# Minibinder edits against a NUDIX domain-containing protein

Target, a NUDIX domain-containing protein from Gammaproteobacteria: MADRVRHRRAVRALVLSHEDEALMLRFLNPFGGKDVWLTPGGGVDPGEDDLTALHREVWEETGLRLPNDVPLIWQRVHTYPLRGEQVRQSEDIYFARVARFAPTSANNPAHGEVDIFREFRWWSLDEIRASRELFVPKGFADLLEDAIIEGPPPQPVRLHG

Starting binder: DDDDDDDEEEEELEAEAVMYFVDLRDYFRRESDEDGKEDYKELAKELVESFREYIKEKLDDDD

Here is the predicted structure of the unmutated complex.
């Protein structure tokens, strides 16, 4: 019997417009609560390197082709159960500033019966702070403010929780 | 009494679980895209049930 923790890697992008708006994706909450706004991103496939996964996920989810050089700005780790085992999921969040564009889900292979994606929105910091919507990661408004004011940090910031 | 702090904790746990569900849904979809693997729809149901129980346990176990 294995007492092993399974490890997964996820990669995400904080995508800011030149007007400091964050591109967020709203997903239906299958647990019955409020819908949730996430940055574009997703899991790293077996054998795939992190930046390849990042470019693939962001393009699939939004139609954006990220710049080649994107700095890693935030890291976090979570543990949760999956099919009777514990999963330790690391998340690496990268930073990109791009011209505002009209996102599309046309390239997303997740079209189908269990698609819980609902909409894209460019959010300003003021809109986020005034909102009662749910954003991930926790404390997103403060994290976004730091990214806007300070730019990408010289070393990635480890987020708690 | 309806304590807003407890509602906020549940919302935060659910928000993180939605992210896990989205990440895992994409992963399992890729693993099950050939005939005879796993039913993608049934995997999504299992994930929702598992995370619902996880959230309940986290809320019940808070000190």
């Amino acid at each position: 019997m294995a007492d092993r923790v399974r490890h997964r890697r996820a990669v995400r992008a904080l995508v800011l417009s030149h007007e400091d708006e964050a591109l967020m994706l709203r997903f239906l909450n299958p647990f019955g609560g409020k819908d949730v706004w996430l940055t574009p991103g997703g899991g790293v496939d077996p054998g795939e390197d992190d930046l390849t996964a990042l470019h693939r996920e962001v393009w699939e989810e939004t139609g954006l082709r990220l710049p080649n050089d994107v700095p890693l700005i935030w890291q976090r780790v979570h543990t949760y159960p999956l099919r009777g085992e514990q999963v330790r999921q690391s998340e690496d969040i990268y930073f990109a500033r791009v011209a505002r564009f009209a996102p599309t889900s046309a390239n997303n292979p997740a079209h189908g019966e269990v698609d819980i994606f609902r909409e894209f929105r460019w959010w300003s910091l003021d809109e986020i702070r005034a909102s009662r919507e749910l954003f991930v990661p926790k404390g997103f408004a403060d994290l976004l403010e730091d990214a806007i004011i300070e730019g990408p940090p010289p070393q990635p910031v480890r987020l708690h929780g | 009494d309806d304590d807003d702090d407890d509602d906020e904790e549940e919302e935060e746990l659910e928000a993180e679980a939605v992210m896990y569900f989205v990440d895992l849904r994409d992963y399992f979809r890729r693993e099950s895209d050939e005939d005879g693997k796993e039913d993608y729809k049934e995997l999504a149901k299992e994930l929702v049930e598992s995370f619902r129980e996880y959230i309940k346990e986290k809320l019940d176990d808070d000190d």

All structures and outcomes here come from computation, not from measurement.

## p.Tyr20Asn and p.Arg25Met

Binder Tyr20 rests against target His78 and Tyr80, while binder Arg25 grazes the loop around target Val114. With both edits, the modelled interface improves, and this design becomes the parent sequence. Asn20 hydrogen-bonds to His78 and still meets Tyr80, and Met25 settles against Val114. Either the polar bond or the nonpolar contact could explain the gain.

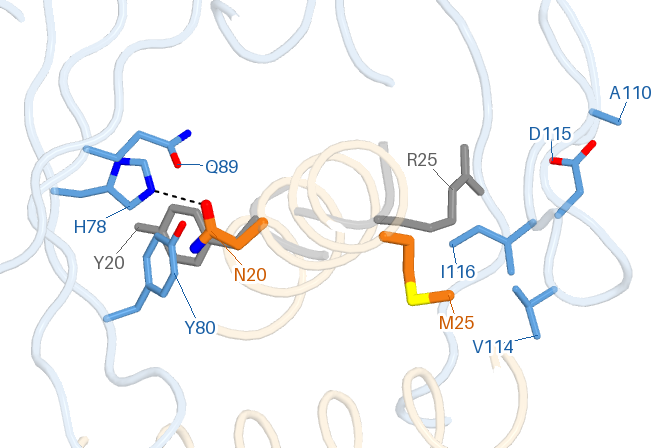
p.Tyr20Asn and p.Arg25Met near target His78, Tyr80 and Val114, with old side chains gray, new ones orange and target residues blue. Each close-up shows one of several predicted models, with close polar atoms joined by dashes; some don't hold up in repeat predictions, and the text doesn't count them.

## p.Glu16Asp, p.Leu43Arg and p.Phe51Leu

Binder Glu16 pairs with target Arg76, Leu43 skims target Arg83, and Phe51 contacts target Phe31 and Tyr80. Predicted affinity decreases sharply. Asp16 and Leu51 keep the same partners, but Arg43 brings positive charge near Arg83. Repulsion may contribute, as may a poorer fit of the shortened side chains.

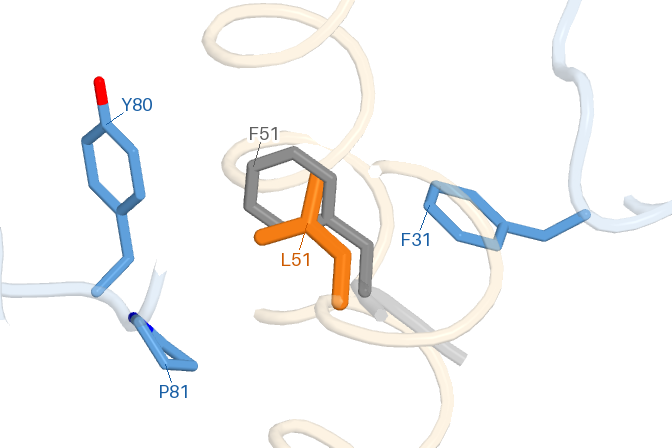
p.Phe51Leu beside target Phe31, Tyr80 and Pro81.

## p.Lys41Val and p.Tyr54Val

Binder Lys41 forms a salt bridge with target Glu113, while Tyr54 hydrogen-bonds to the target's Thr79 backbone and leans on its Pro81. This design is expected to be a weaker binder. Val41 has no stable partner and Val54 retains only Pro81, suggesting that valine lacks the reach for one or both sites.

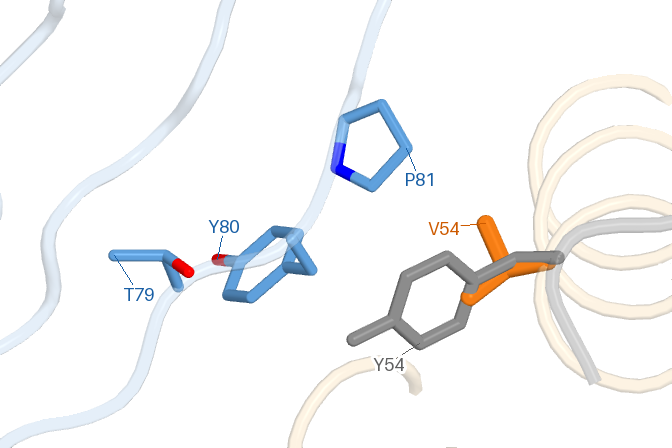
p.Tyr54Val beside target Thr79, Tyr80 and Pro81.

## p.Glu14Leu and p.Asp23Glu

Binder Glu14 hydrogen-bonds to target Asn29 and touches its Phe31; Asp23 engages target Arg12 and Gln89. The modelled interface deteriorates. Leu14 keeps only Phe31, while Glu23 adds a salt bridge to target Arg8. That bridge apparently fails to offset a poorer fit at one of the edited positions.

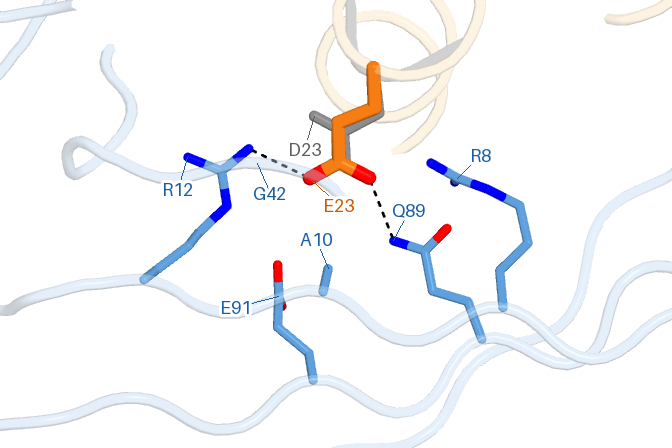
p.Asp23Glu among target Arg8, Arg12, Gln89 and Glu91.

## p.Ala15Asp, p.Val18Ile and p.Glu46Pro

Binder Ala15 and Val18 meet target Val36, Val18 also touches target Asn29 and Phe31, and Glu46 pairs with target Arg83. The edits are predicted to diminish binding greatly. The binder cannot be placed reliably, so its new contacts are unknown. Charge against nonpolar Val36 and a helix-disrupting proline are both plausible causes.

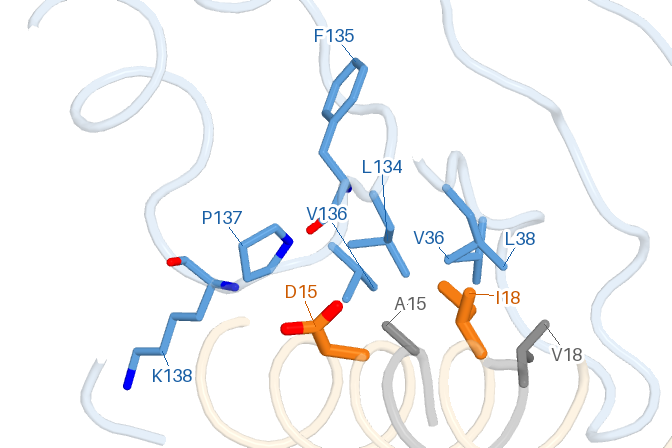
p.Val18Ile and p.Ala15Asp, overlaid on the parent's pose, near target Val36, Leu38 and Leu134.

## p.Lys41Phe and p.Glu46Val

This design replaces the binder residues that form salt bridges with target Glu113 and Arg83. A large decrease in predicted affinity follows. Phe41 finds no lasting contact and Val46 only brushes Arg83, so the lost charge pairs are a likely cause.

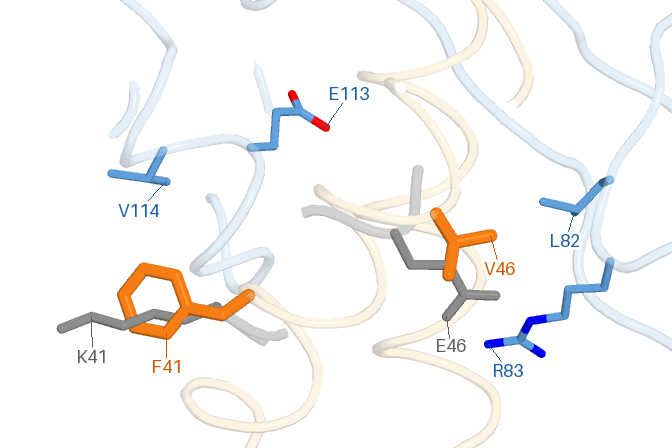
p.Lys41Phe and p.Glu46Val with target Arg83, Glu113 and Val114.

## p.Glu14Met, p.Asp23Glu and p.Glu31Arg

Binder Glu14 contacts target Asn29 and Phe31, Asp23 bonds to target Arg12 and Gln89, and Glu31 has no regular partner. Predicted affinity is essentially unchanged, and the parent sequence stays. Met14 keeps Phe31 but loses the Asn29 hydrogen bond, which therefore seems dispensable here. Glu23 retains its partners and adds target Gly42, while Arg31 remains unengaged.

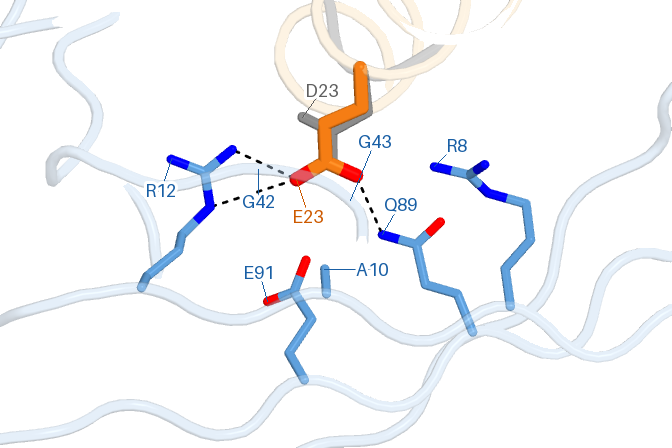
p.Asp23Glu near target Arg12, Gly42 and Gln89.

## p.Asp6Arg, p.Glu14Asn and p.Glu46Lys

Binder Asp6 lies outside the interface, Glu14 meets target Asn29 and Phe31, and Glu46 pairs with target Arg83. The expected result is a weaker binder. Asn14 hardly reaches its neighbors, and neither Arg6 nor Lys46 holds a contact. Reversing the charge that paired with Arg83 probably contributes.

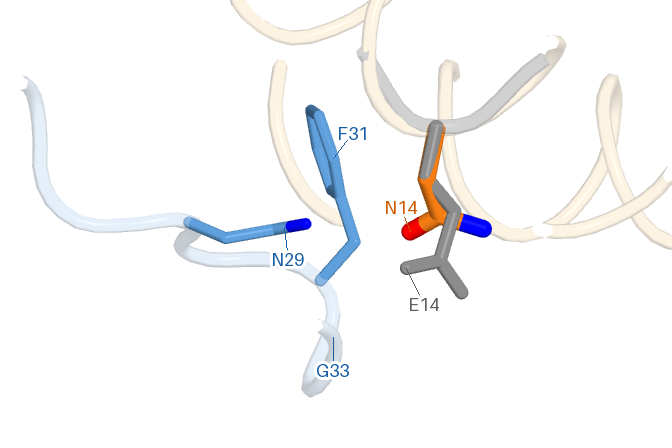
p.Glu14Asn beside target Asn29, Phe31 and Gly33.

## p.Asp6Ile, p.Glu16Asp and p.Met19Phe

Binder Asp6 has no stable partner, Glu16 pairs with target Arg76, and Met19 sits among target Arg12, Leu38 and Glu91. The modelled interface deteriorates severely. Ile6 stays free, Asp16 keeps its bridge, and Phe19 adds target His78 and Val136. These contacts do not explain the loss, though a rigid ring or shorter acid may fit poorly.

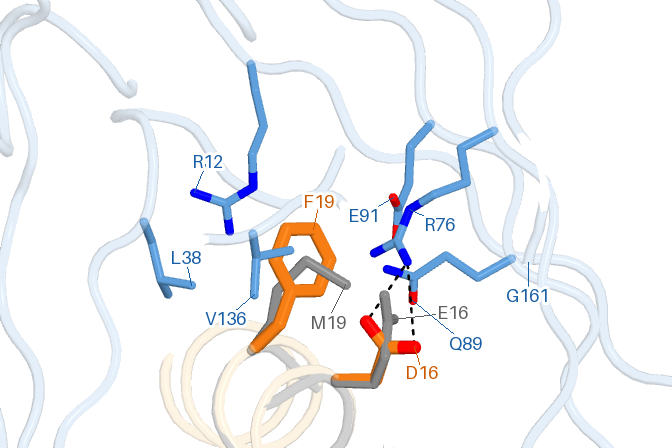
p.Met19Phe and p.Glu16Asp near target Arg12, Leu38 and Arg76.

## p.Lys41Leu and p.Leu47Phe

Binder Lys41 pairs with target Glu113, and Leu47 lightly touches target Leu82. Together, the edits are predicted to diminish binding. Phe47 reaches target Tyr80, but Leu41 disengages, and binder Val22 and Met25 lose target Ile116 and Val114, respectively. A looser hold on that loop may outweigh the aromatic contact.

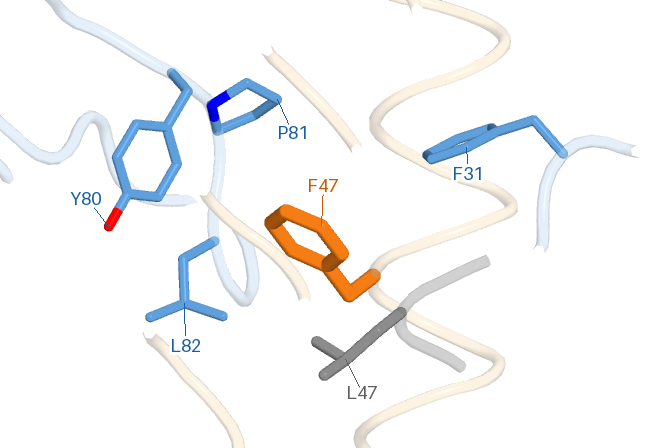
p.Leu47Phe near target Phe31, Tyr80 and Leu82.

## p.Ala17Pro and p.Lys41Met

Binder Ala17 lies against target Phe31, and Lys41 bridges to target Glu113. This design is expected to be a much weaker binder. Pro17 keeps Phe31, while Met41 touches target Glu113 and Val114 without a charge pair. Proline lacks a backbone NH and may distort the first helix, compounding the lost bridge.

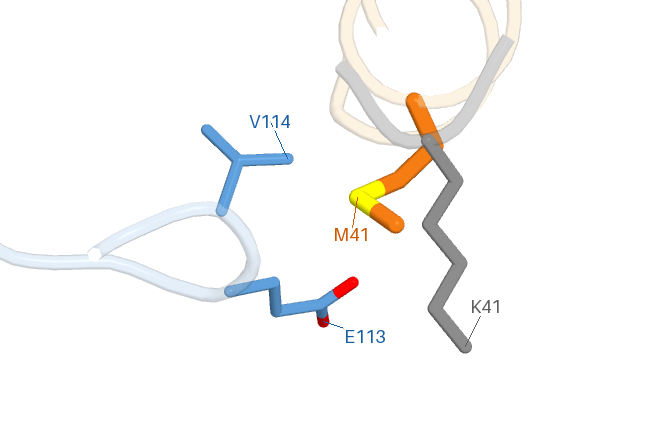
p.Lys41Met beside target Glu113 and Val114.

## p.Met19Leu and p.Asp26Lys

Binder Met19 contacts target Arg12, Leu38 and Glu91, while Asp26 sits near the similarly charged target Glu57. The modelled interface holds about level, so neither edit is kept. Leu19 trades Glu91 for target Val136. Lys26 bridges to target Glu57 and Glu61 and hydrogen-bonds to the target's Gly41 backbone. Why better charge matching brings no net gain is unclear.

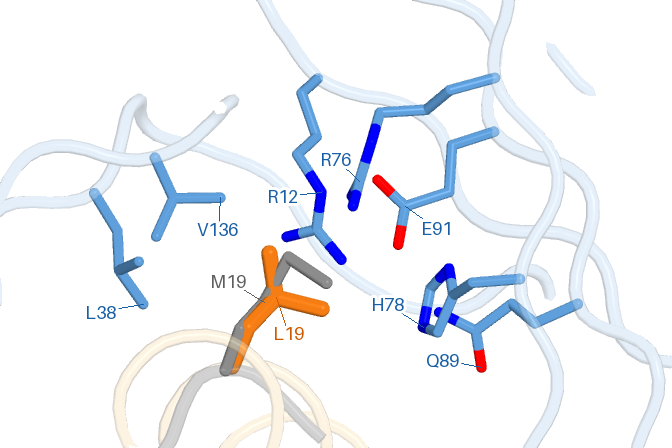
p.Met19Leu among target Arg12, Leu38, Glu91 and Val136.

## p.Ala15Asn and p.Glu31Pro

Binder Ala15 nestles against target Val36, whereas Glu31 makes no consistent contact. Predicted affinity decreases steeply. No dependable binding arrangement emerges. Asn15 may be too large and polar for its site, or Pro31 may disrupt the helix.

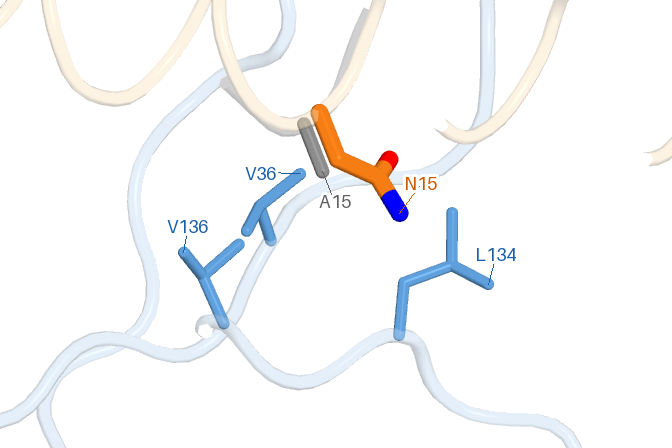
p.Ala15Asn with target Val36, Leu134 and Val136.

## p.Glu16Gln, p.Met19Gln and p.Val48Ile

Binder Glu16 pairs with target Arg76, Met19 meets target Arg12, Leu38 and Glu91, and Val48 touches target Pro30 and Phe31. The edits are predicted to boost binding, making this design the parent sequence. Gln16 hydrogen-bonds to target Arg76 and His78, and Gln19 bonds to Arg76 while keeping Arg12 and Leu38. Ile48 retains its partners, and binder Ile55 joins it on Phe31. The amide network, fuller nonpolar packing or both may be responsible.

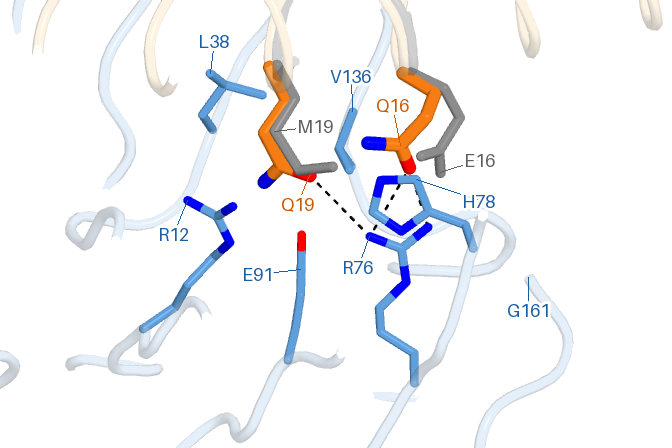
p.Met19Gln and p.Glu16Gln near target Arg12, Arg76 and His78.

## p.Gln19Trp and p.Arg30His

Binder Gln19 hydrogen-bonds to target Arg76, and Arg30 forms salt bridges with target Asp45 and Glu60. Against the new parent sequence, predicted affinity decreases. Trp19 spreads onto target Glu91, Val136 and Pro137 but loses the hydrogen bond, and His30 merely grazes Asp45. Added bulk seems not to compensate for the lost polar bonds.

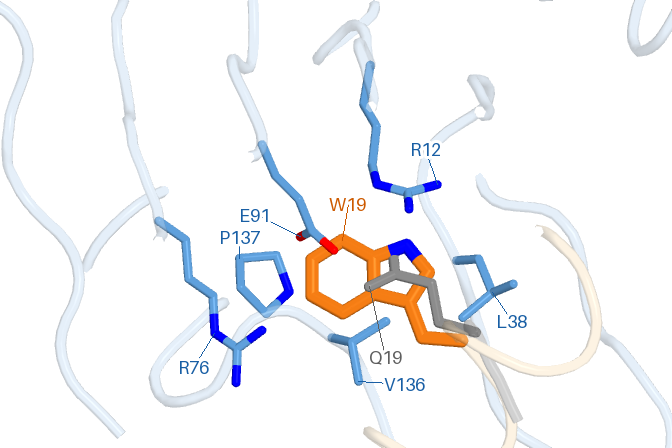
p.Gln19Trp among target Arg76, Glu91, Val136 and Pro137.

## p.Ala17Ser, p.Tyr40Phe and p.Tyr54Phe

Binder Ala17 touches target Phe31, Tyr40 skims target Val114, and Tyr54 contacts the target's Thr79 backbone and Pro81. Predicted binding stays about the same, and the edits are not carried forward. Ser17 and Phe40 behave like their predecessors. Phe54 loses the backbone hydrogen bond but lies against target Tyr80 and Pro81, suggesting that the ring matters more than its hydroxyl.

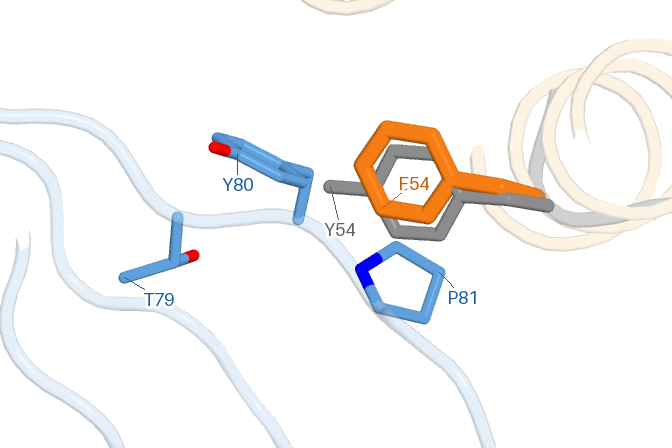
p.Tyr54Phe beside target Thr79, Tyr80 and Pro81.

## p.Glu16Gln, p.Met19Gln, p.Tyr20Asn, p.Arg25Met and p.Val48Ile combined

The best design carries these edits and has a confidently modelled interface. It is expected to be a far stronger binder than the starting sequence.

Final binder: DDDDDDDEEEEELEAQAVQNFVDLMDYFRRESDEDGKEDYKELAKELIESFREYIKEKLDDDD

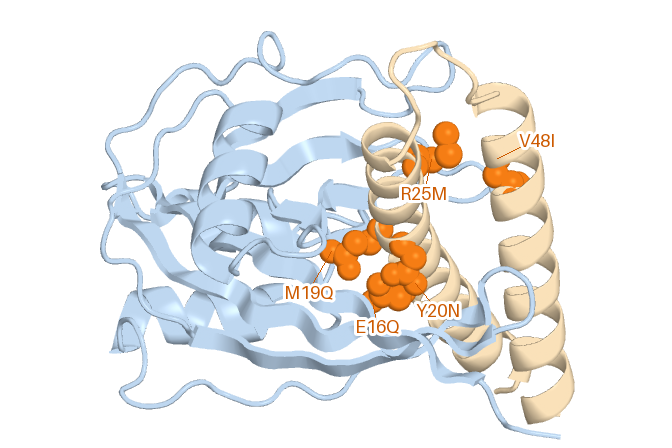
The final complex, with the target pale blue, the binder pale orange and side chains that differ from the start as orange spheres.

Because the edits came in groups, preferences at single positions are inferences. On the binder's first helix, the predictions favor small Ala15 against target Val36 and Leu134, neutral amides at positions 16, 19 and 20 around target Arg76 and His78, and nonpolar Met25 on target Val114. An acid at binder position 23 suits target Arg12, and binder Arg30 complements target Asp45 and Glu60.

On the second helix, they favor Lys41 near target Glu113, Glu46 opposite target Arg83, hydrophobic residues at 48, 51 and 55 around target Phe31, and an aromatic ring at 54 against target Pro81.

The predictions disfavor designs with helical prolines, larger polar residues at 15, aspartate at 16, aromatics at 19, nonpolar replacements at 41 or 46, or positive charge facing target Arg83.